User: The target is a putative pre-16S rRNA nuclease from Gammaproteobacteria, possibly a single domain. Where does this 69-residue minibinder sit on it?

Target: MSDIKKYNRFLAFDYGEKRTGVATGNLTMQTTQALTVLSCHNDQPNWLDIESIINEWQVEAFVVGLPLNMDGSEQEITIKAKKFGNRLHGRFGLPLFFHDERLSSVEVKEYLFELGGYKKVCQDIDAYAAELILKSFFAENLY

Starting binder: QSELERVIDEIVRRLERQGTKRAKRGIKLFRRLLRRAKEGSPQSRELALFIAKLFLEYLKELEAEEANQ

The predicted pose of the binder on its target:
Amino acid sequence: MSDIKKYNRFLAFDYGEKRTGVATGNLTMQTTQALTVLSCHNDQPNWLDIESIINEWQVEAFVVGLPLNMDGSEQEITIKAKKFGNRLHGRFGLPLFFHDERLSSVEVKEYLFELGGYKKVCQDIDAYAAELILKSFFAENLY
Amino acid sequence: QSELERVIDEIVRRLERQGTKRAKRGIKLFRRLLRRAKEGSPQSRELALFIAKLFLEYLKELEAEEANQ
Repeated sequence: MSDIKKYNRFLAFDYGEKRTGVATGNLTMQTTQALTVLSCHNDQPNWLDIESIINEWQVEAFVVGLPLNMDGSEQEITIKAKKFGNRLHGRFGLPLFFHDERLSSVEVKEYLFELGGYKKVCQDIDAYAAELILKSFFAENLY
Repeated sequence: QSELERVIDEIVRRLERQGTKRAKRGIKLFRRLLRRAKEGSPQSRELALFIAKLFLEYLKELEAEEANQ
């Protein structure tokens, strides 16, 4: 990958088939912020919504979490996350970085759906997870 | 005892009182979440704590709704 430190304003994604968490951050300032959750159609968020966020926050680069198993192996959603990231890069021409993510919230979200399917609770988890992906990415690329 | 452990213990206590098959699955789930968070990065523990706090708040809301039935 190229020199990550030449970019400051990042947009991070916690990809999911139905919902994708979004966070912004600034590497130089070491700040991160959960931003929103985007609904997905056909496994993809609305690209116009992403374009609006890019313009509003003047995003320079993307980080996409790779939802790996605890042992580091890939799973079906990992493949979809990679595909999503590649589409981000292809559509917007901004640098793309993947970040290893192994603590899965899927089981908790599935259990929450069994209890009543409350979207608000799951959206809070998704947005914050995106922020933690970016926070972890920044921590690994400091020195 | 860490805050994450305290919150998960409270979740487990509340689910134990329910005694249902679904509640028993929840107990196993949150114990697994705690174990994975302890093995993970600081960010993993932050996510686990956030999840646990949100779930506990939701569980209290469900209990209040059932009491008002």

Expert: The binder's second and third helices cover a mostly helical site, where the target's Leu103, Val108, Tyr111, Leu115, Ile125 and Leu132 lie among its charged Glu107, Glu114 and Lys135. All structures and binding effects here are computed, not measured. Each mutant is made from, and compared with, the best design so far, called the template.

User: Binder Tyr58 touches target Leu112, Leu115 and Tyr118, and hydrogen-bonds to Leu115's backbone. Does Tyr58Ile favour or disfavour binding?

Expert: It strongly disfavours predicted binding. No reliable bound arrangement emerges. In this template, the shorter isoleucine may be unable to replace the ring's packing.

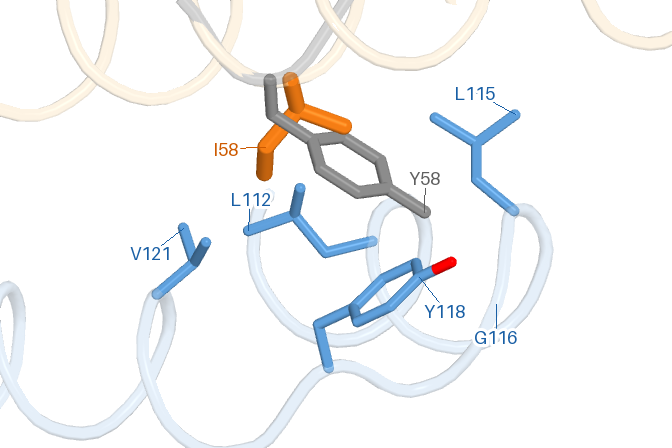
Tyr58Ile overlaid on the template's pose, with the old side chain gray, the new orange, and target residues including Leu112, Leu115 and Tyr118 blue. These views use one predicted model apiece and draw its polar contacts as dashes; the text goes by what most predictions agree on, which may be fewer bonds.

User: Binder Arg22 lies against target Tyr111 and Leu115, with a backbone hydrogen bond to Tyr111. Before I order Arg22Lys/Tyr58Leu, does it hurt binding?

Expert: Yes, predicted binding suffers badly. The binder cannot be placed with confidence, and either mutation could be responsible.

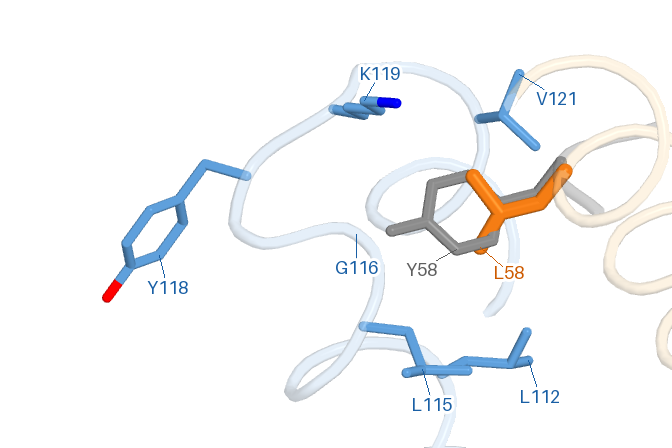
Tyr58Leu beside target Leu112, Leu115 and Tyr118.

User: What does Tyr58Phe, at that same tyrosine, do to affinity?

Expert: It raises predicted affinity, and this mutant becomes the template. Phe58 keeps target Leu112 and Leu115 and exchanges Tyr118 for Gly116 and Gly117, while binder Leu62 leaves Leu115. The hydroxyl's hydrogen bond appears dispensable, and the ring may settle better without it.

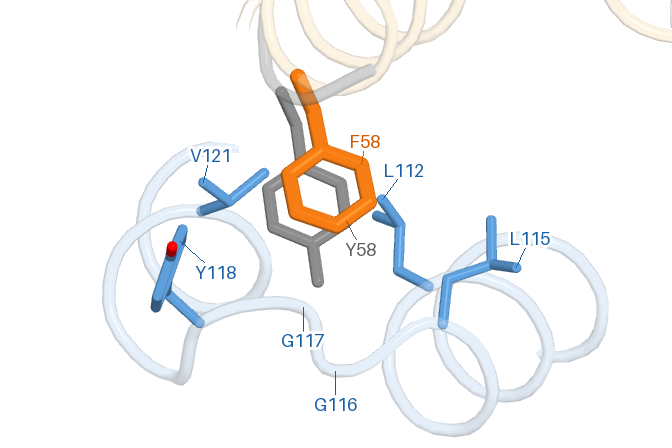
Tyr58Phe with target Leu112, Leu115, Gly116 and Gly117.

User: Binder Phe30 only grazes target Val108 and Tyr111, as binder Glu61 does target Tyr118. Does Phe30Tyr/Glu61Arg leave binding intact?

Expert: No, it severely impairs modelled binding, leaving no dependable complex. Such faint contacts don't explain the loss, and the added hydroxyl cannot be separated from the charge reversal.

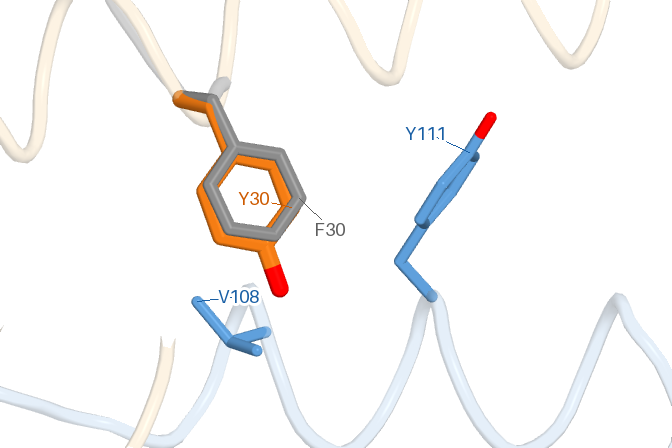
Phe30Tyr overlaid on the template's pose, near target Val108 and Tyr111.

User: Binder Leu29 rests on target Glu107, Val108 and Tyr111. Is Leu29Ala favourable or unfavourable?

Expert: Very unfavourable, by prediction. Ala29 no longer reaches Tyr111, and binder Arg22 loses its hydrogen bond there. Binder Phe30 and Leu33 gain target Val108, but Leu33 leaves target Leu103 and binder Arg36 leaves target Met70. Leucine's bulk probably helps seat the whole second helix.

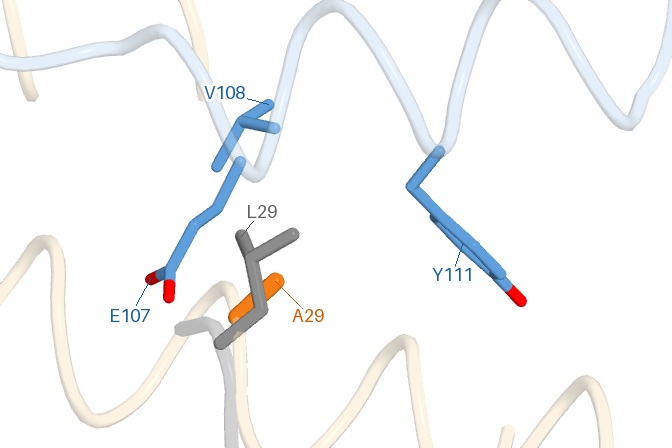
Leu29Ala against target Glu107, Val108 and Tyr111.

User: Binder Leu47 nestles among target Leu103, Ala129 and Leu132. Would Arg22Tyr/Leu47Met, which also replaces the arginine on target Tyr111, hurt binding?

Expert: Yes, binding is expected to suffer greatly, and the binder's placement becomes uncertain. Flexible methionine might fit less snugly, but the tyrosine could equally be responsible.

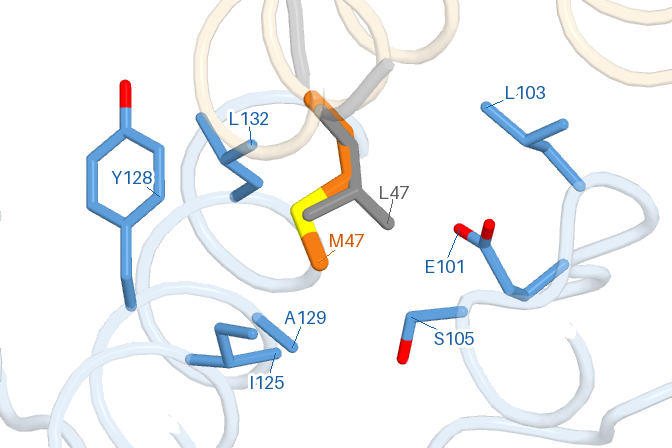
Leu47Met among target Leu103, Ala129 and Leu132.

User: What does Leu29Arg/Leu47Lys, replacing both of those packing leucines, do to affinity?

Expert: It sharply lowers computed affinity, with no convincing complex. Burying charges against largely nonpolar surface is probably costly, though each mutation's share is unknown.

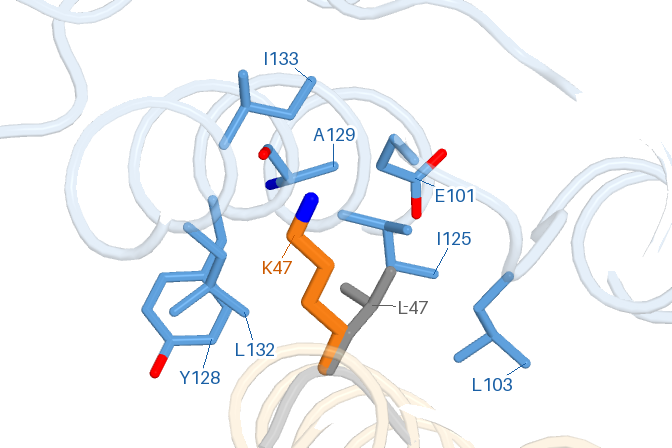
Leu47Lys overlaid on the template's pose, near target Leu103, Ala129 and Leu132.

User: Binder Ile51 contacts target Ser105, Val108 and Ile125. Does binding survive Ile51Phe?

Expert: No, predicted binding is heavily impaired. The binder finds no settled position, which suggests that this central spot lacks room for a ring.

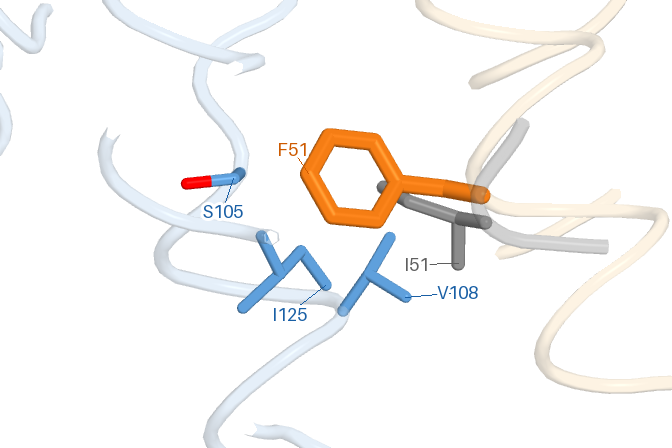
Ile51Phe with target Ser105, Val108 and Ile125.

User: Binder Leu33 touches target Leu103. Does Leu33Phe favour or disfavour binding?

Expert: It favours predicted binding and joins Tyr58Phe in the template. Phe33 spans target Leu103 and Val108, binder Phe30 gains Val108, and binder Glu46 hydrogen-bonds to target Tyr128. The larger ring likely covers this hydrophobic patch more fully.

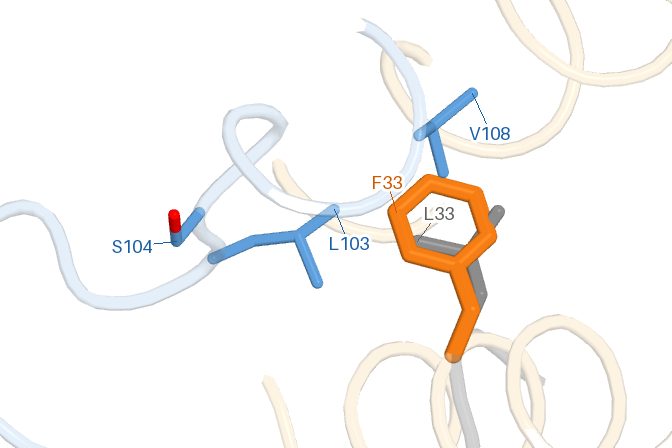
Leu33Phe beside target Leu103, Ser104 and Val108.

User: Binder Ser44 also meets target Leu103. Before Ser44Thr goes on the order sheet, does it hurt?

Expert: Yes, modelled binding suffers. Thr44 keeps Leu103 and binder Gln43 gains target Lys135, so the contacts don't explain the decline.

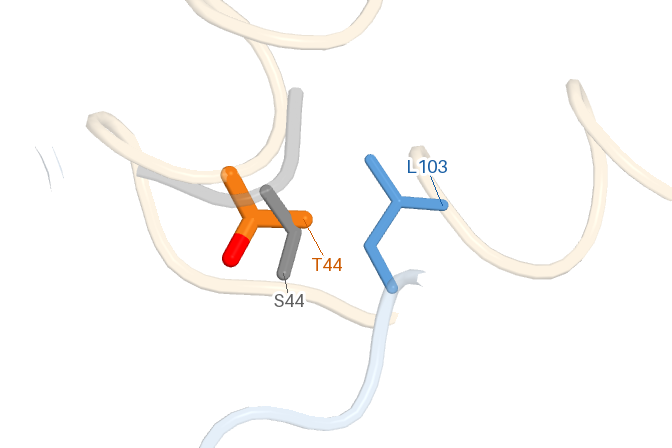
Ser44Thr next to target Leu103.

User: Binder Gln43 lies against target Ser136. How does Gln43Glu affect affinity?

Expert: Predicted affinity holds about steady, so the template stays. Glu43 touches target Leu132 as well as Ser136, while binder Glu46 loses its hydrogen bond to target Tyr128. These changes may offset each other.

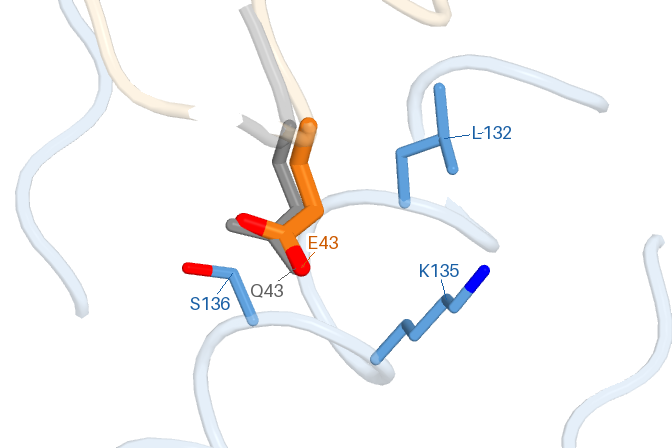
Gln43Glu near target Leu132, Lys135 and Ser136.

User: Binder Phe33 covers target Leu103 and Val108. Does Phe33Tyr leave binding intact?

Expert: No, computed binding is far worse. Tyr33 touches the same residues, so the contacts offer no explanation. Its hydroxyl may be buried without a hydrogen-bonding partner.

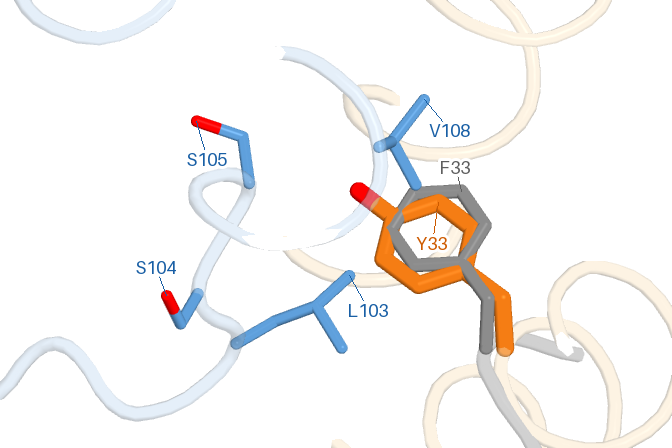
Phe33Tyr with target Leu103, Ser104, Ser105 and Val108.

User: Binder Leu54 contacts target Val121 and Ile125, and binder Phe58 contacts target Leu112, Leu115, Gly116 and Gly117. Does Leu54Lys/Phe58Ile favour or disfavour binding?

Expert: It favours predicted binding, and both mutations enter the template. Lys54 keeps only Val121, plausibly through its hydrocarbon stem, while Ile58 sits on target Tyr118 and Val121. Isoleucine here fares badly in the starting binder, so its effect seems to depend on context, perhaps on Lys54 or Phe33. Neither new mutation can be credited alone.

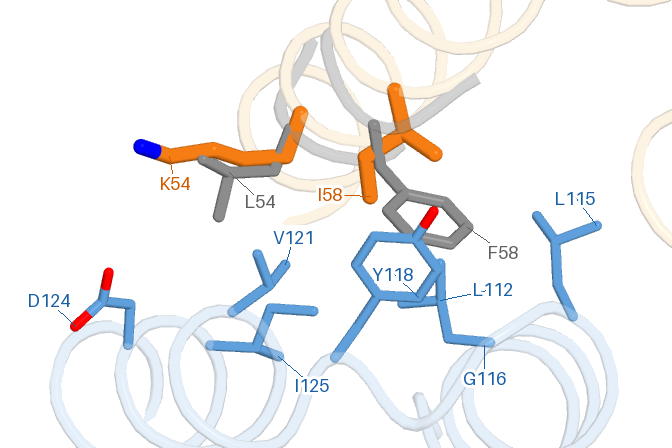
Leu54Lys/Phe58Ile among target Leu112, Leu115, Tyr118, Val121 and Ile125.

User: Binder Glu46 touches target Leu132, hydrogen-bonds to Tyr128 and forms a salt bridge with Lys135. Would Glu46Leu/Ile58Lys, also replacing that new isoleucine, hurt binding?

Expert: Yes, binding is expected to suffer. Leu46 keeps only Leu132 and Lys58 only target Tyr118, although binder Gln43 gains Leu132. The lost polar bonds, the lost packing against target Val121, or both may matter.

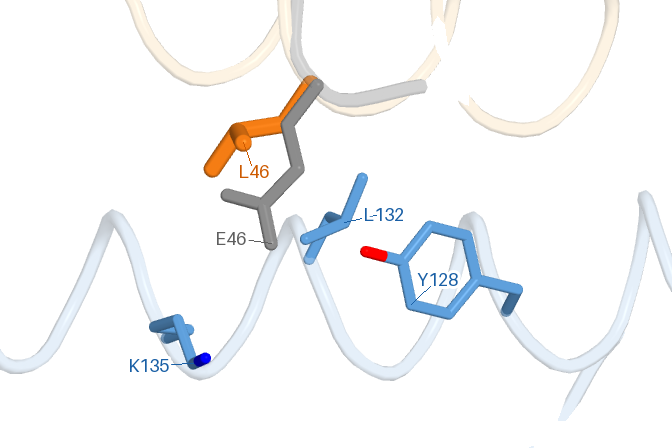
Glu46Leu beside target Tyr128, Leu132 and Lys135.

User: Binder Gly26 just brushes target Tyr111. What does Gly26Tyr do to affinity?

Expert: It lowers predicted affinity steeply, and no trustworthy placement remains. Having no side chain, glycine probably lets the helix approach Tyr111 closely.

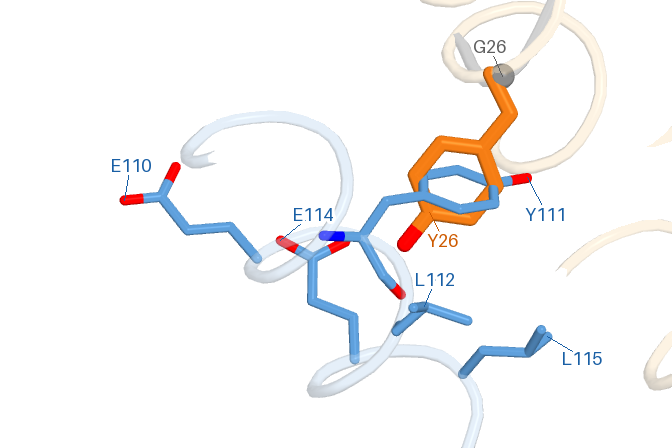
Gly26Tyr overlaid on the template's pose, near target Tyr111, Glu114 and Leu115.

User: Binder Arg32 forms a salt bridge with target Glu107, and binder Ile58 touches target Tyr118 and Val121. Does Arg32Asn/Ile58Trp preserve binding?

Expert: No, modelled binding is greatly impaired. Asn32 makes no lasting contact. Trp58 reaches target Leu112, Leu115, Gly117 and Val121, and binder Lys54 gains a salt bridge with target Asp124. Losing the Glu107 bridge may outweigh these gains, or tryptophan may fit awkwardly.

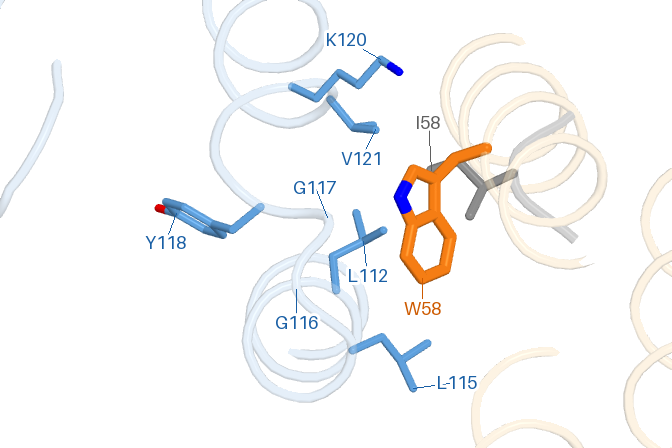
Ile58Trp with target Leu112, Leu115, Gly117 and Val121.

User: Binder Gly26 and Ala48 scarcely reach target Tyr111 and Leu103, respectively. Is Gly26Val/Ala48Met favourable or unfavourable?

Expert: Strongly unfavourable in the predictions, with no well-defined complex. Crowding at position 26 would agree with Gly26Tyr, but the methionine may contribute too.

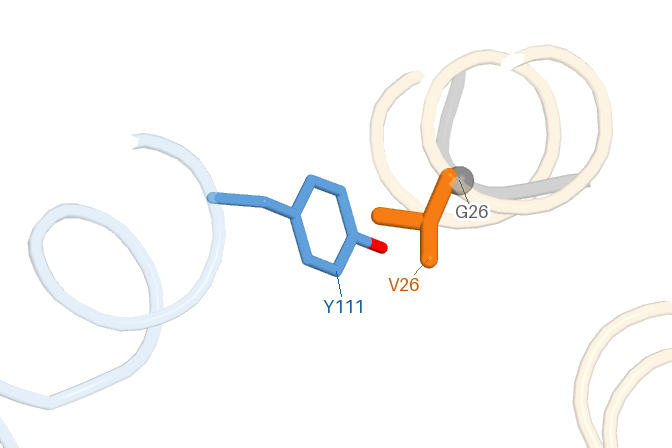
Gly26Val overlaid on the template's pose, beside target Tyr111.

User: Which design is best overall?

Expert: The one carrying Leu33Phe/Leu54Lys/Tyr58Ile. It is predicted to bind far better than the starting binder, with a confidently modelled interface.

Its sequence: QSELERVIDEIVRRLERQGTKRAKRGIKLFRRFLRRAKEGSPQSRELALFIAKKFLEILKELEAEEANQ

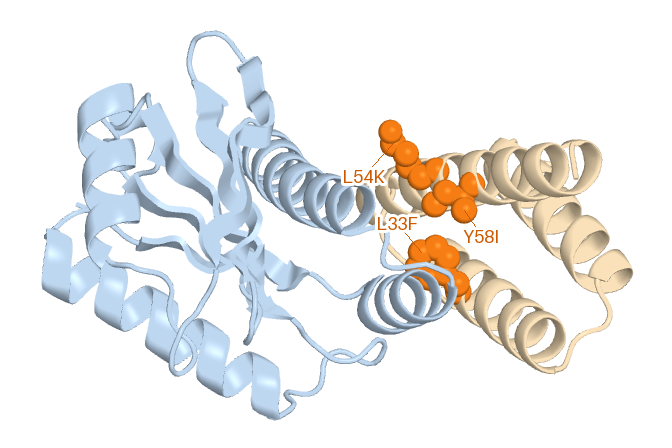
The final complex, with the target pale blue, the binder pale orange and the side chains changed by Leu33Phe/Leu54Lys/Tyr58Ile as orange spheres.

User: What does this target want from a binder?

Expert: The predictions favour a closely fitted hydrophobic centre: binder Leu29 on target Val108 and Tyr111, Phe33 on target Leu103 and Val108, Leu47 on target Ala129 and Leu132, and Ile51 on target Val108 and Ile125. Binder Phe50 and Phe55 add aromatic packing, though neither is varied. At binder position 58, phenylalanine improves on tyrosine alongside Leu54, while isoleucine works alongside Lys54 and Phe33.

Around that centre, the favoured designs keep complementary charges: binder Arg25 facing target Glu114, Arg32 and Arg36 facing target Glu107, and Glu46 facing target Lys135. They also keep binder Arg22 against target Tyr111.

In the binder, the predictions argue against bulk at Gly26, threonine at Ser44, shrinking Leu29, a hydroxyl on Phe33 and a ring at Ile51. Less certainly, because the mutations come in pairs, they disfavour charging the central leucines or removing the salt bridges.